Client: What surface does this minibinder cover on its target, a GUN4-like domain-containing protein from Cyanobacteriota?

Target: MSDINVQLQDILAQLQSLTERVALIEARQMLVPDIERYGKLQQFLAEGNFREADAETLRVILETAGRTRDTLTPEDMMRFPVNVIRVLDRLWKNYSGDHFGFSNQVKLYFAAGGSINTLRTQDAETIRKFGELVGWRDKDEWRIDDYDHWDFSLAAPEGCFPALWWKSPYGLKMVTFCFTRLIECDL

Starting binder: PSLMELMLYNWLTDEDDKDIEENPGPNPELIKYLKKEVKKLDATPEQVGKVVTESTAEWFAQQ

Modelled complex:
């Protein structure tokens, strides 16, 4: 009786402390203007639903730029808000154990032999090697048209996601404009 | 010119047709159109972003 009563009192105190901490977090989040922007993405990532997280990442990029998939341009990337890219990248990294994310993709681009010079020239060999590293290309074939059959788990190659935002009418080259924006923003 | 302007300029002024094989994506015909417009207007690296944005809008308005 007394041992159980002491244990119950400790549990209730812990629940009250957790409730107060959650309320403070919730109040702080009401002051963050972007909870509605990123809430679905965060939920999909927390569930390990990387297919829907990839689609939601594209939605956030398009909404931020004020564009549709067909109208998003490289010029839009030149002016894209750095804080949005940082939030998207942080979410992907945090929920994938640093396995996915734009910053990881930039590192893999450099590991493929990429440089500022290969970005400037849009070097095709470097882009192909990057594609192989992140699983977008397999033995002389781009897998992008076969997206529905990709591995959407953590067993996917490092840096595989986000991948869907490249489905602009400008093709895969849009990815290098995103990487350049990330580099300019010191990500 | 900025790095992004040079990237776009170098891409769209490249006269080699390898770009289609090396840039998989949903609209290679738009890319061919944009290369023609950039060449026709003799766009500089500083101008190419505007040319691409305006020409992309024209492309989709005609479809």
């Amino acid at each position: 009786m007394s041992d159980i009563n002491v244990q119950l009192q400790d549990i209730l105190a812990q629940l009250q402390s957790l409730t107060e901490r959650v309320a403070l977090i919730e109040a702080r989040q009401m002051l963050v203007p972007d909870i509605e922007r990123y809430g679905k993405l965060q939920q999909f990532l927390a569930e390990g639903n990387f297919r829907e997280a990839d689609a939601e990442t594209l939605r956030v990029i398009l909404e931020t730029a004020g564009r549709t998939r067909d109208t998003l341009t490289p010029e839009d990337m030149m002016r894209f808000p750095v804080n949005v890219i940082r939030v998207l990248d942080r979410l992907w990294k945090n929920y994938s154990g640093d396995h996915f994310g734009f910053s990881n993709q930039v590192k893999l681009y450099f590991a493929a032999g990429g440089s500022i010079n290969t970005l400037r020239t849009q070097d095709a060999e470097t882009i192909r090697k990057f594609g192989e590293l992140v699983g977008w290309r397999d033995k002389d074939e781009w897998r992008i048209d076969d997206y529905d059959h990709w591995d959407f788990s953590l067993a996917a190659p490092e840096g595989c996601f986000p991948a869907l935002w490249w489905k602009s009418p400008y093709g895969l080259k849009m990815v290098t404009f995103c990487f350049t924006r990330l580099i300019e923003c010191d990500l | 010119p900025s790095l992004m302007e040079l990237m776009l300029y170098n891409w769209l002024t490249d006269e080699d047709d390898k770009d289609i094989e090396e840039n998989p994506g949903p609209n290679p015909e738009l890319i061919k159109y944009l290369k023609k417009e950039v060449k026709k207007l003799d766009a500089t690296p500083e101008q190419v972003g505007k040319v691409v944005t305006e020409s992309t809008a024209e492309w989709f308005a005609q479809q």

Consultant: It covers a largely hydrophobic helical patch around the target's Met78, Phe177 and Thr180, plus the neighboring loop bearing Pro169 and Tyr170. All structures and binding outcomes here are computational estimates, and none has been measured.

Client: The first step makes p.Glu5Asp and p.Met7Lys in the binder's first helix. Glu5 grazes target Met78; Met7 rests against target Leu119, Arg120, Thr176, Phe177 and Thr180. Any binding penalty?

Consultant: Yes, a large predicted penalty relative to the start. No reliable pose emerges. Burying lysine's charge is a plausible cause, though the two edits can't be separated.

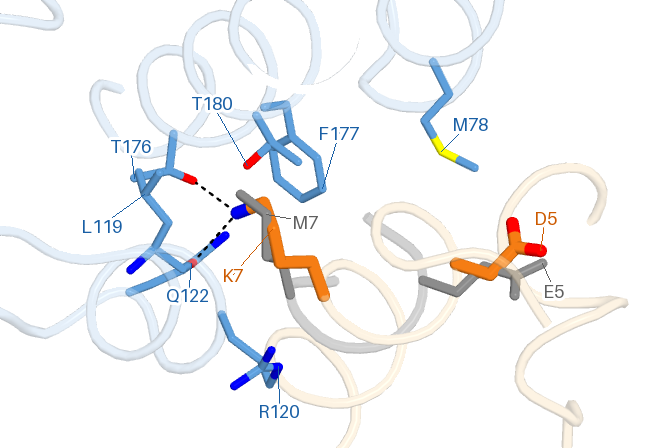
Edits p.Met7Lys and p.Glu5Asp near target Met78, Leu119 and Phe177, with old side chains gray, new ones orange and target residues blue. Each close-up shows one of several predicted models, with close polar atoms joined by dashes; the description keeps to bonds found in a majority of the models.

Client: Next come p.Leu8Phe and p.Pro24Arg. Leu8 touches target Pro74, Met78 and Phe177. Pro24, in a loop, touches target Trp142 and Leu172, pairing backbones with the latter. Is binding diminished?

Consultant: Yes, it is predicted to be diminished. Phe8 keeps leucine's partners and adds target Glu75, but Arg24 has no stable contact, and binder Asn23 loses its hydrogen bonds to the target backbone. Proline's rigid ring may have been holding that loop in place.

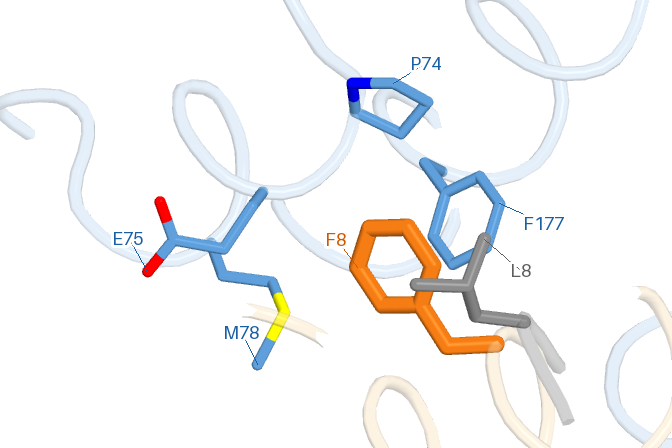
Edit p.Leu8Phe beside target Pro74, Glu75, Met78 and Phe177.

Client: Assess whether p.Met7Leu with p.Asp19Phe damages binding. Met7 lies against target Leu119 and Phe177, and Asp19 forms a salt bridge with target Lys173.

Consultant: It does; modelled binding suffers badly, leaving no trustworthy pose. Branched leucine may fit less well than flexible methionine, and phenylalanine cannot form the salt bridge. Either could be responsible.

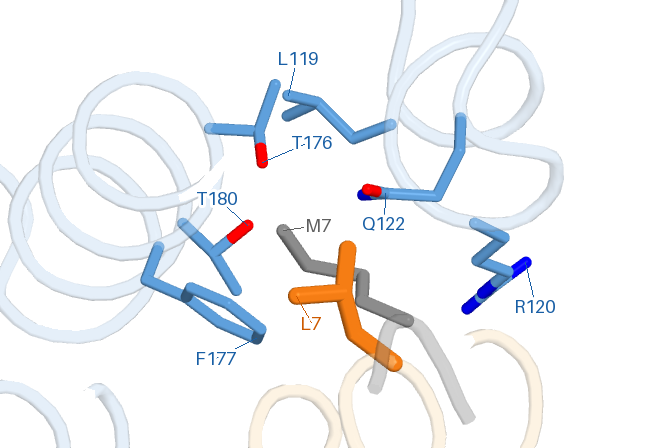
Edit p.Met7Leu among target Leu119, Thr176, Phe177 and Thr180.

Client: Any penalty from p.Met7Tyr with p.Phe60His? Met7 has the same neighbors as before, while Phe60, in the fourth helix, leans on target Asp70 and Pro169.

Consultant: Yes, a computed penalty. Tyr7 touches target Gln122, Lys173 and Phe177, keeping only the last of methionine's partners, so the ring seems not to fit that space. His60 hydrogen-bonds to the Asp70 backbone but leaves Pro169, which may also matter.

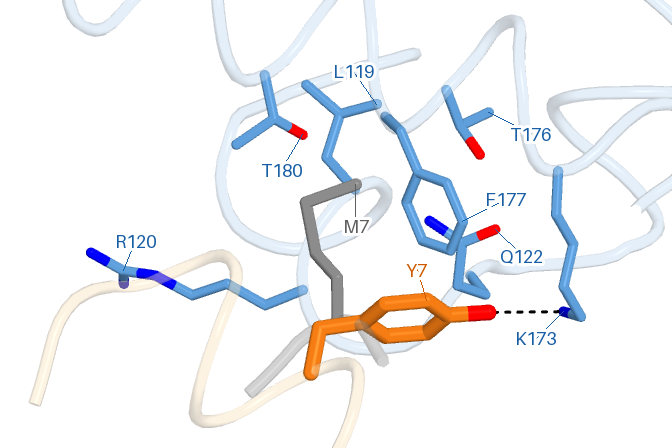
Edit p.Met7Tyr near target Leu119, Gln122, Lys173 and Phe177.

Client: Met4 nestles against target Met78, Phe177, Thr180 and Arg181. Is binding diminished in the p.Met4Asp variant?

Consultant: Yes, the prediction is weaker binding. Asp4 retains only Met78 and Thr180 and sits near the like-charged target Glu184; binder Asn23 also loses its hydrogen bonds. Lost hydrophobic coverage and charge repulsion probably both contribute.

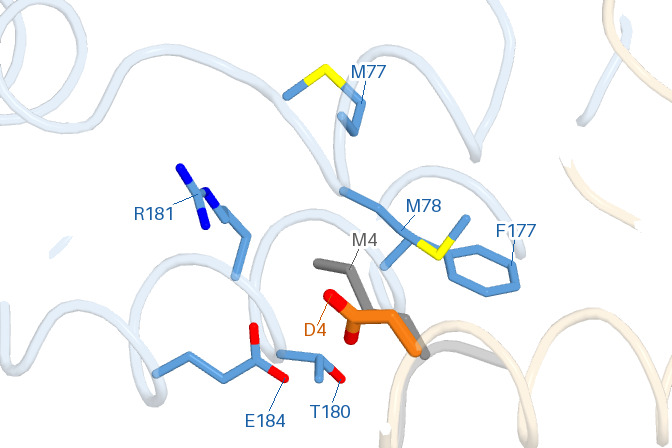
Edit p.Met4Asp near target Met78, Phe177, Arg181 and Glu184.

Client: Assess p.Leu8Ser with p.Leu30Arg. Leu8 covers target Pro74, Met78 and Phe177, and Leu30, in the third helix, covers target Pro169.

Consultant: Predicted binding suffers severely, and the binder finds no dependable placement. Both edits put polar groups against nonpolar surface, which likely costs packing at one or both sites.

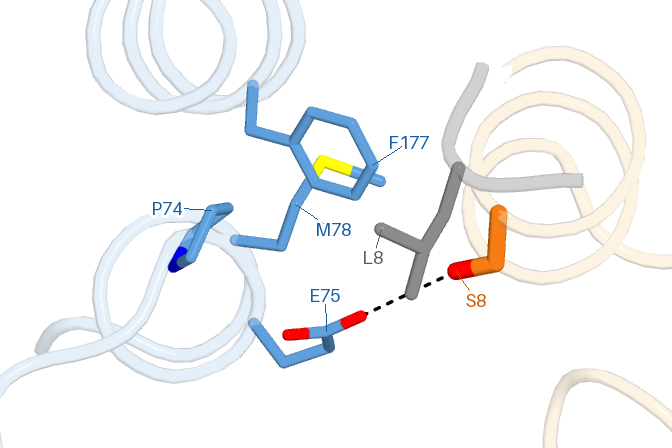
Edit p.Leu8Ser facing target Pro74, Met78 and Phe177.

Client: Leu3 touches target Arg120 and Thr180, and Leu30 touches target Pro169. Any penalty from p.Leu3Phe with p.Leu30His?

Consultant: Probably, though this prediction is less certain. Phe3 adds target Ile116, while His30 trades Pro169 for target Tyr170. Leaving the proline may outweigh the added contact, but neither edit is isolated.

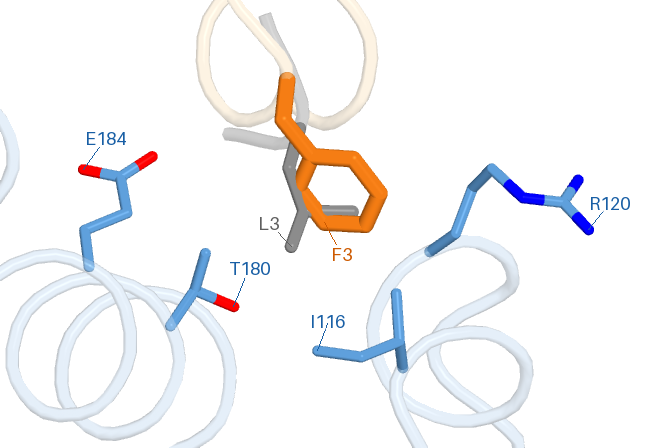
Edit p.Leu3Phe beside target Ile116, Arg120 and Thr180.

Client: Is binding diminished by p.Met7Arg alone, replacing the methionine between target Leu119, Arg120 and Phe177?

Consultant: Yes, greatly diminished in the model, with no credible pose. This time position 7 alone is responsible. A bulky positive group likely suits neither the hydrophobic surroundings nor Arg120. With the lysine, leucine and tyrosine variants, this suggests a need for a slender, flexible, nonpolar chain.

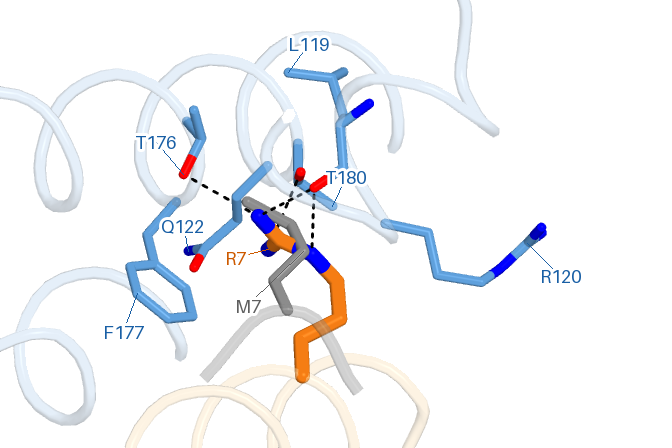
Edit p.Met7Arg near target Leu119, Arg120 and Phe177.

Client: Assess whether p.Glu5Gln damages binding. Glu5 only brushes target Met78.

Consultant: It doesn't; predicted binding improves, and this becomes the running best. Gln5 brushes Met78 just as lightly, so contacts don't explain the gain. Removing a negative charge at the patch's edge might help.

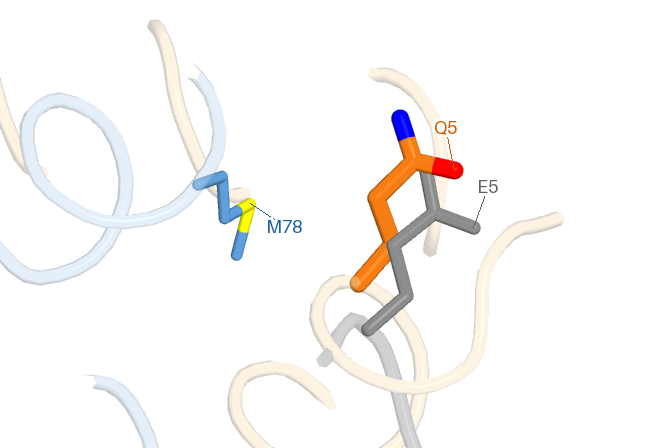
Edit p.Glu5Gln beside target Met78.

Client: Building on that, any penalty from p.Ile31Val with p.Leu34Ala? Both original residues press against target Tyr170.

Consultant: None predicted, and no bonus either, so the running best stands. Val31 keeps the contact, Ala34 scarcely reaches, and binder Leu30 now touches Tyr170, perhaps compensating. Binder Thr53 loses its hydrogen bonds to target Thr73 and Glu75 without evident net cost.

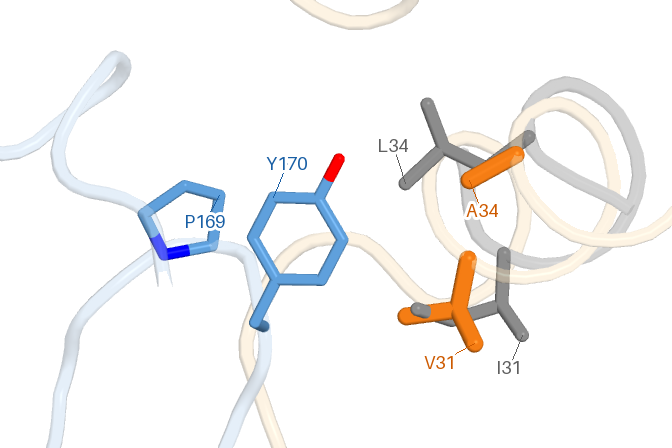
Edits p.Ile31Val and p.Leu34Ala near target Pro169 and Tyr170.

Client: Is binding diminished with p.Leu8Ala and p.Ile31Leu? Leu8 spans target Pro74, Met78 and Phe177; Ile31 meets target Tyr170.

Consultant: Yes, computed binding falls far below the running best. Leu31 still meets Tyr170, but Ala8 reaches only Phe177. The gap left over Pro74 and Met78 is the likelier cause.

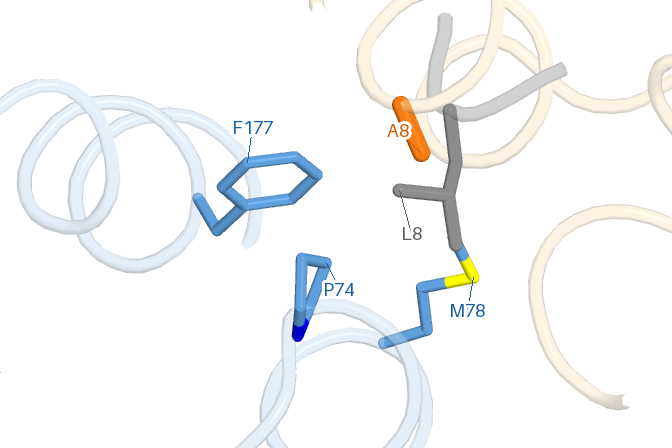
Edit p.Leu8Ala facing target Pro74, Met78 and Phe177.

Client: Assess two loop edits, p.Pro26Gly and p.Ala43Pro. In the running best, Pro26 touches target Gly171, and Ala43 makes no lasting target contact.

Consultant: Modelled binding improves, and both are carried forward. Gly26 skims target Ser168 through Gly171, Pro43 makes no lasting contact either, and binder Glu22 gains a salt bridge with target Arg128. Glycine may let one loop settle while proline stiffens the other, but the credit can't be divided.

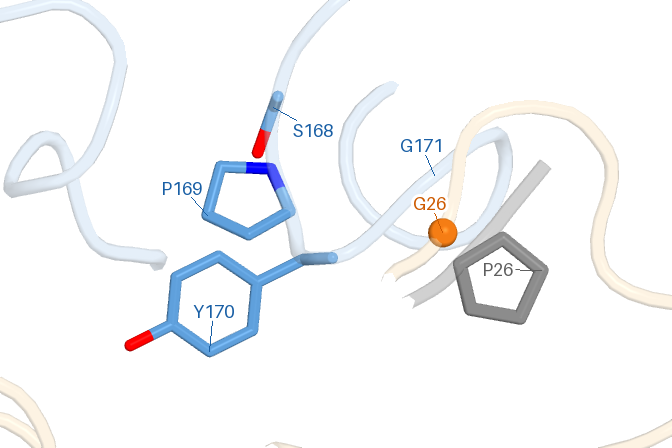
Edit p.Pro26Gly along target Ser168, Pro169, Tyr170 and Gly171.

Client: Leu30 still sits on target Pro169. Any penalty from p.Leu30Trp?

Consultant: Yes, a predicted penalty against the running best. Trp30 touches both Pro169 and target Tyr170, yet binder Leu8 loses target Met78, and binder Asn23 and Thr53 each lose a hydrogen bond. The large ring probably nudges the binder out of position. Alongside the arginine and histidine variants, this hints that a compact aliphatic chain fits best.

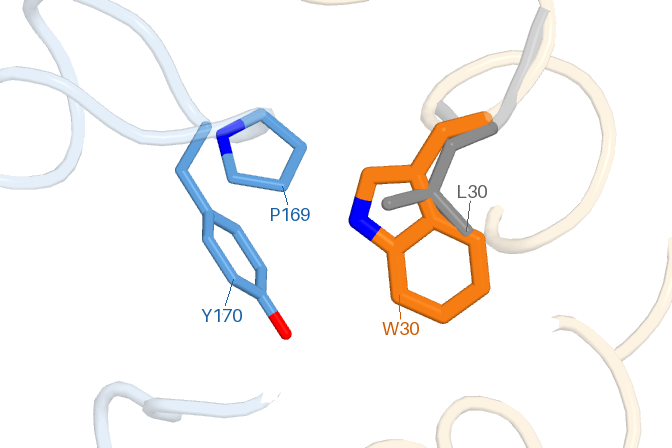
Edit p.Leu30Trp beside target Pro169 and Tyr170.

Client: Is binding diminished with p.Leu8Lys and p.Phe60Asp? Leu8 lies on target Pro74, Met78 and Phe177; Phe60 on target Asp70 and Pro169.

Consultant: Yes, sharply, according to the prediction. Lys8 keeps those contacts and even forms a salt bridge with target Glu75, while Asp60 abandons both partners for target Thr71. Charge on the hydrophobic patch, loss of the aromatic ring, or both could outweigh that bridge.

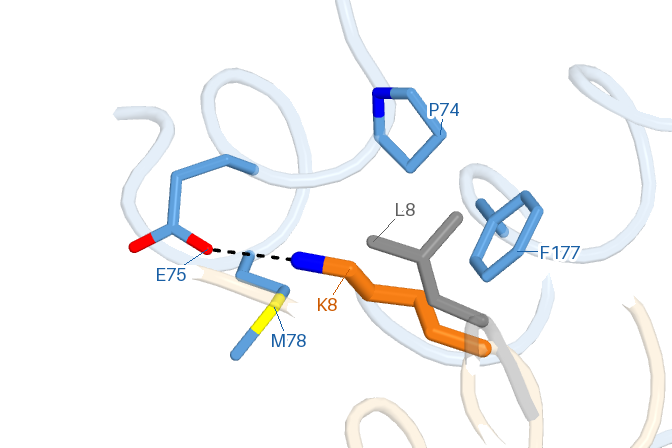
Edit p.Leu8Lys near target Pro74, Glu75, Met78 and Phe177.

Client: Assess p.Pro24Leu with p.Gly49Lys. Pro24 now touches target Trp142, Ile144 and Leu172, keeping its backbone hydrogen bond; Gly49 just grazes target Glu75.

Consultant: Predicted binding suffers heavily. The binder adopts a different pose, where neither new residue holds a contact. As with arginine at 24, losing proline may unsettle the loop, though lysine could also crowd the original interface.

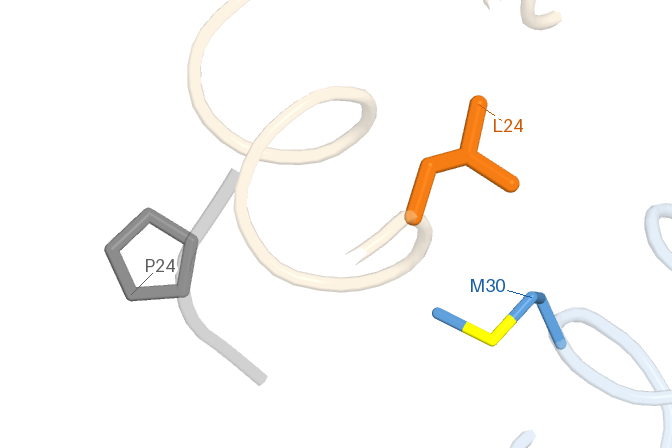
Edit p.Pro24Leu with target Met30 drawn, the old binder overlaid on the new pose.

Client: Lys50 makes only glancing contact with target Glu75. Any penalty from p.Lys50Gln?

Consultant: None expected, and no bonus either, so the running best keeps lysine. Gln50 hydrogen-bonds to Glu75 through its own backbone, suggesting the side chain matters little.

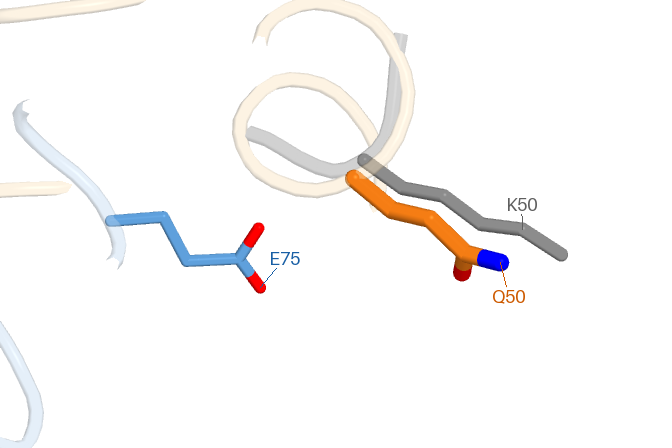
Edit p.Lys50Gln beside target Glu75.

Client: Is binding diminished with p.Leu3Met and p.Val52Ala? Leu3 now contacts target Ile116, Arg120 and Thr180; Val52 contacts target Tyr170.

Consultant: No; predicted binding is enhanced, and both edits are kept. Met3 adds target Leu119, Ala52 largely withdraws from Tyr170, and binder Lys50 gains a backbone hydrogen bond to target Glu75. Methionine's longer reach is a plausible reason, although it isn't isolated.

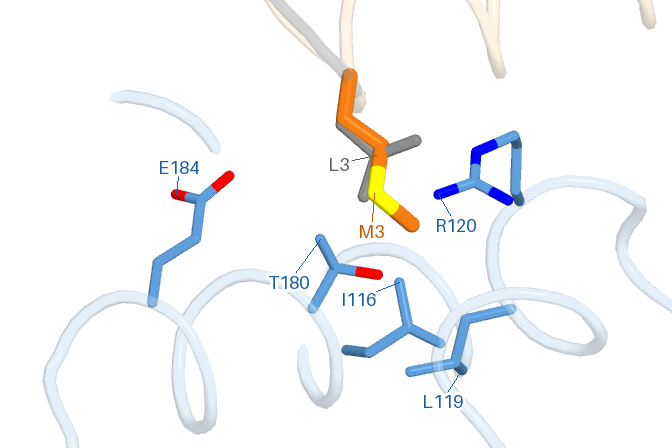
Edit p.Leu3Met among target Ile116, Leu119, Arg120 and Thr180.

Client: Which design is best overall?

Consultant: That one, combining p.Leu3Met, p.Glu5Gln, p.Pro26Gly, p.Ala43Pro and p.Val52Ala. It has a confidently modelled interface and far better predicted binding than the start.

Final binder: PSMMQLMLYNWLTDEDDKDIEENPGGNPELIKYLKKEVKKLDPTPEQVGKVATESTAEWFAQQ

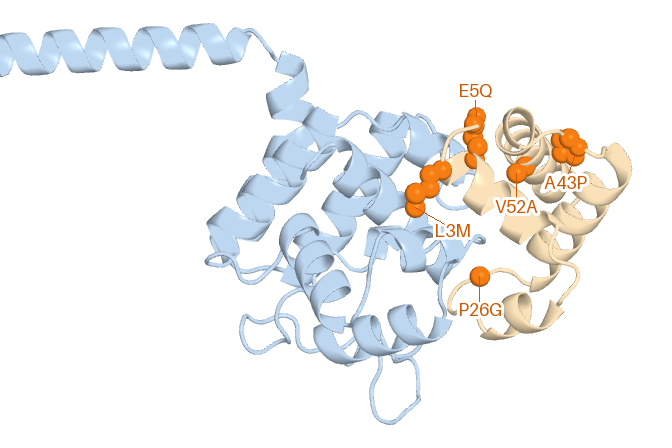
The final complex, with the target pale blue, the binder pale orange and side chains that differ from the start as orange spheres.

Client: What does this target want from a binder?

Consultant: The predictions favor a hydrophobic first helix over the target's Met78, Leu119, Phe177 and Thr180: methionines at binder positions 3, 4 and 7, leucine at 8, and neutral glutamine at the edge, position 5. Binder Trp11, never varied, reaches from there to target Tyr170.

They also favor binder Asn23 and Pro24 gripping the target backbone around Leu172, with Leu30 and Phe60 covering target Pro169. Smaller residues seem tolerated at binder positions 31, 34 and 52, and glycine at 26.

They disfavor charge at binder positions 4 and 7 and tryptophan at 30. From paired edits, and so less firmly, they also discourage replacing binder Leu8, Pro24 or Phe60, even when the substitute adds a salt bridge or hydrogen bond.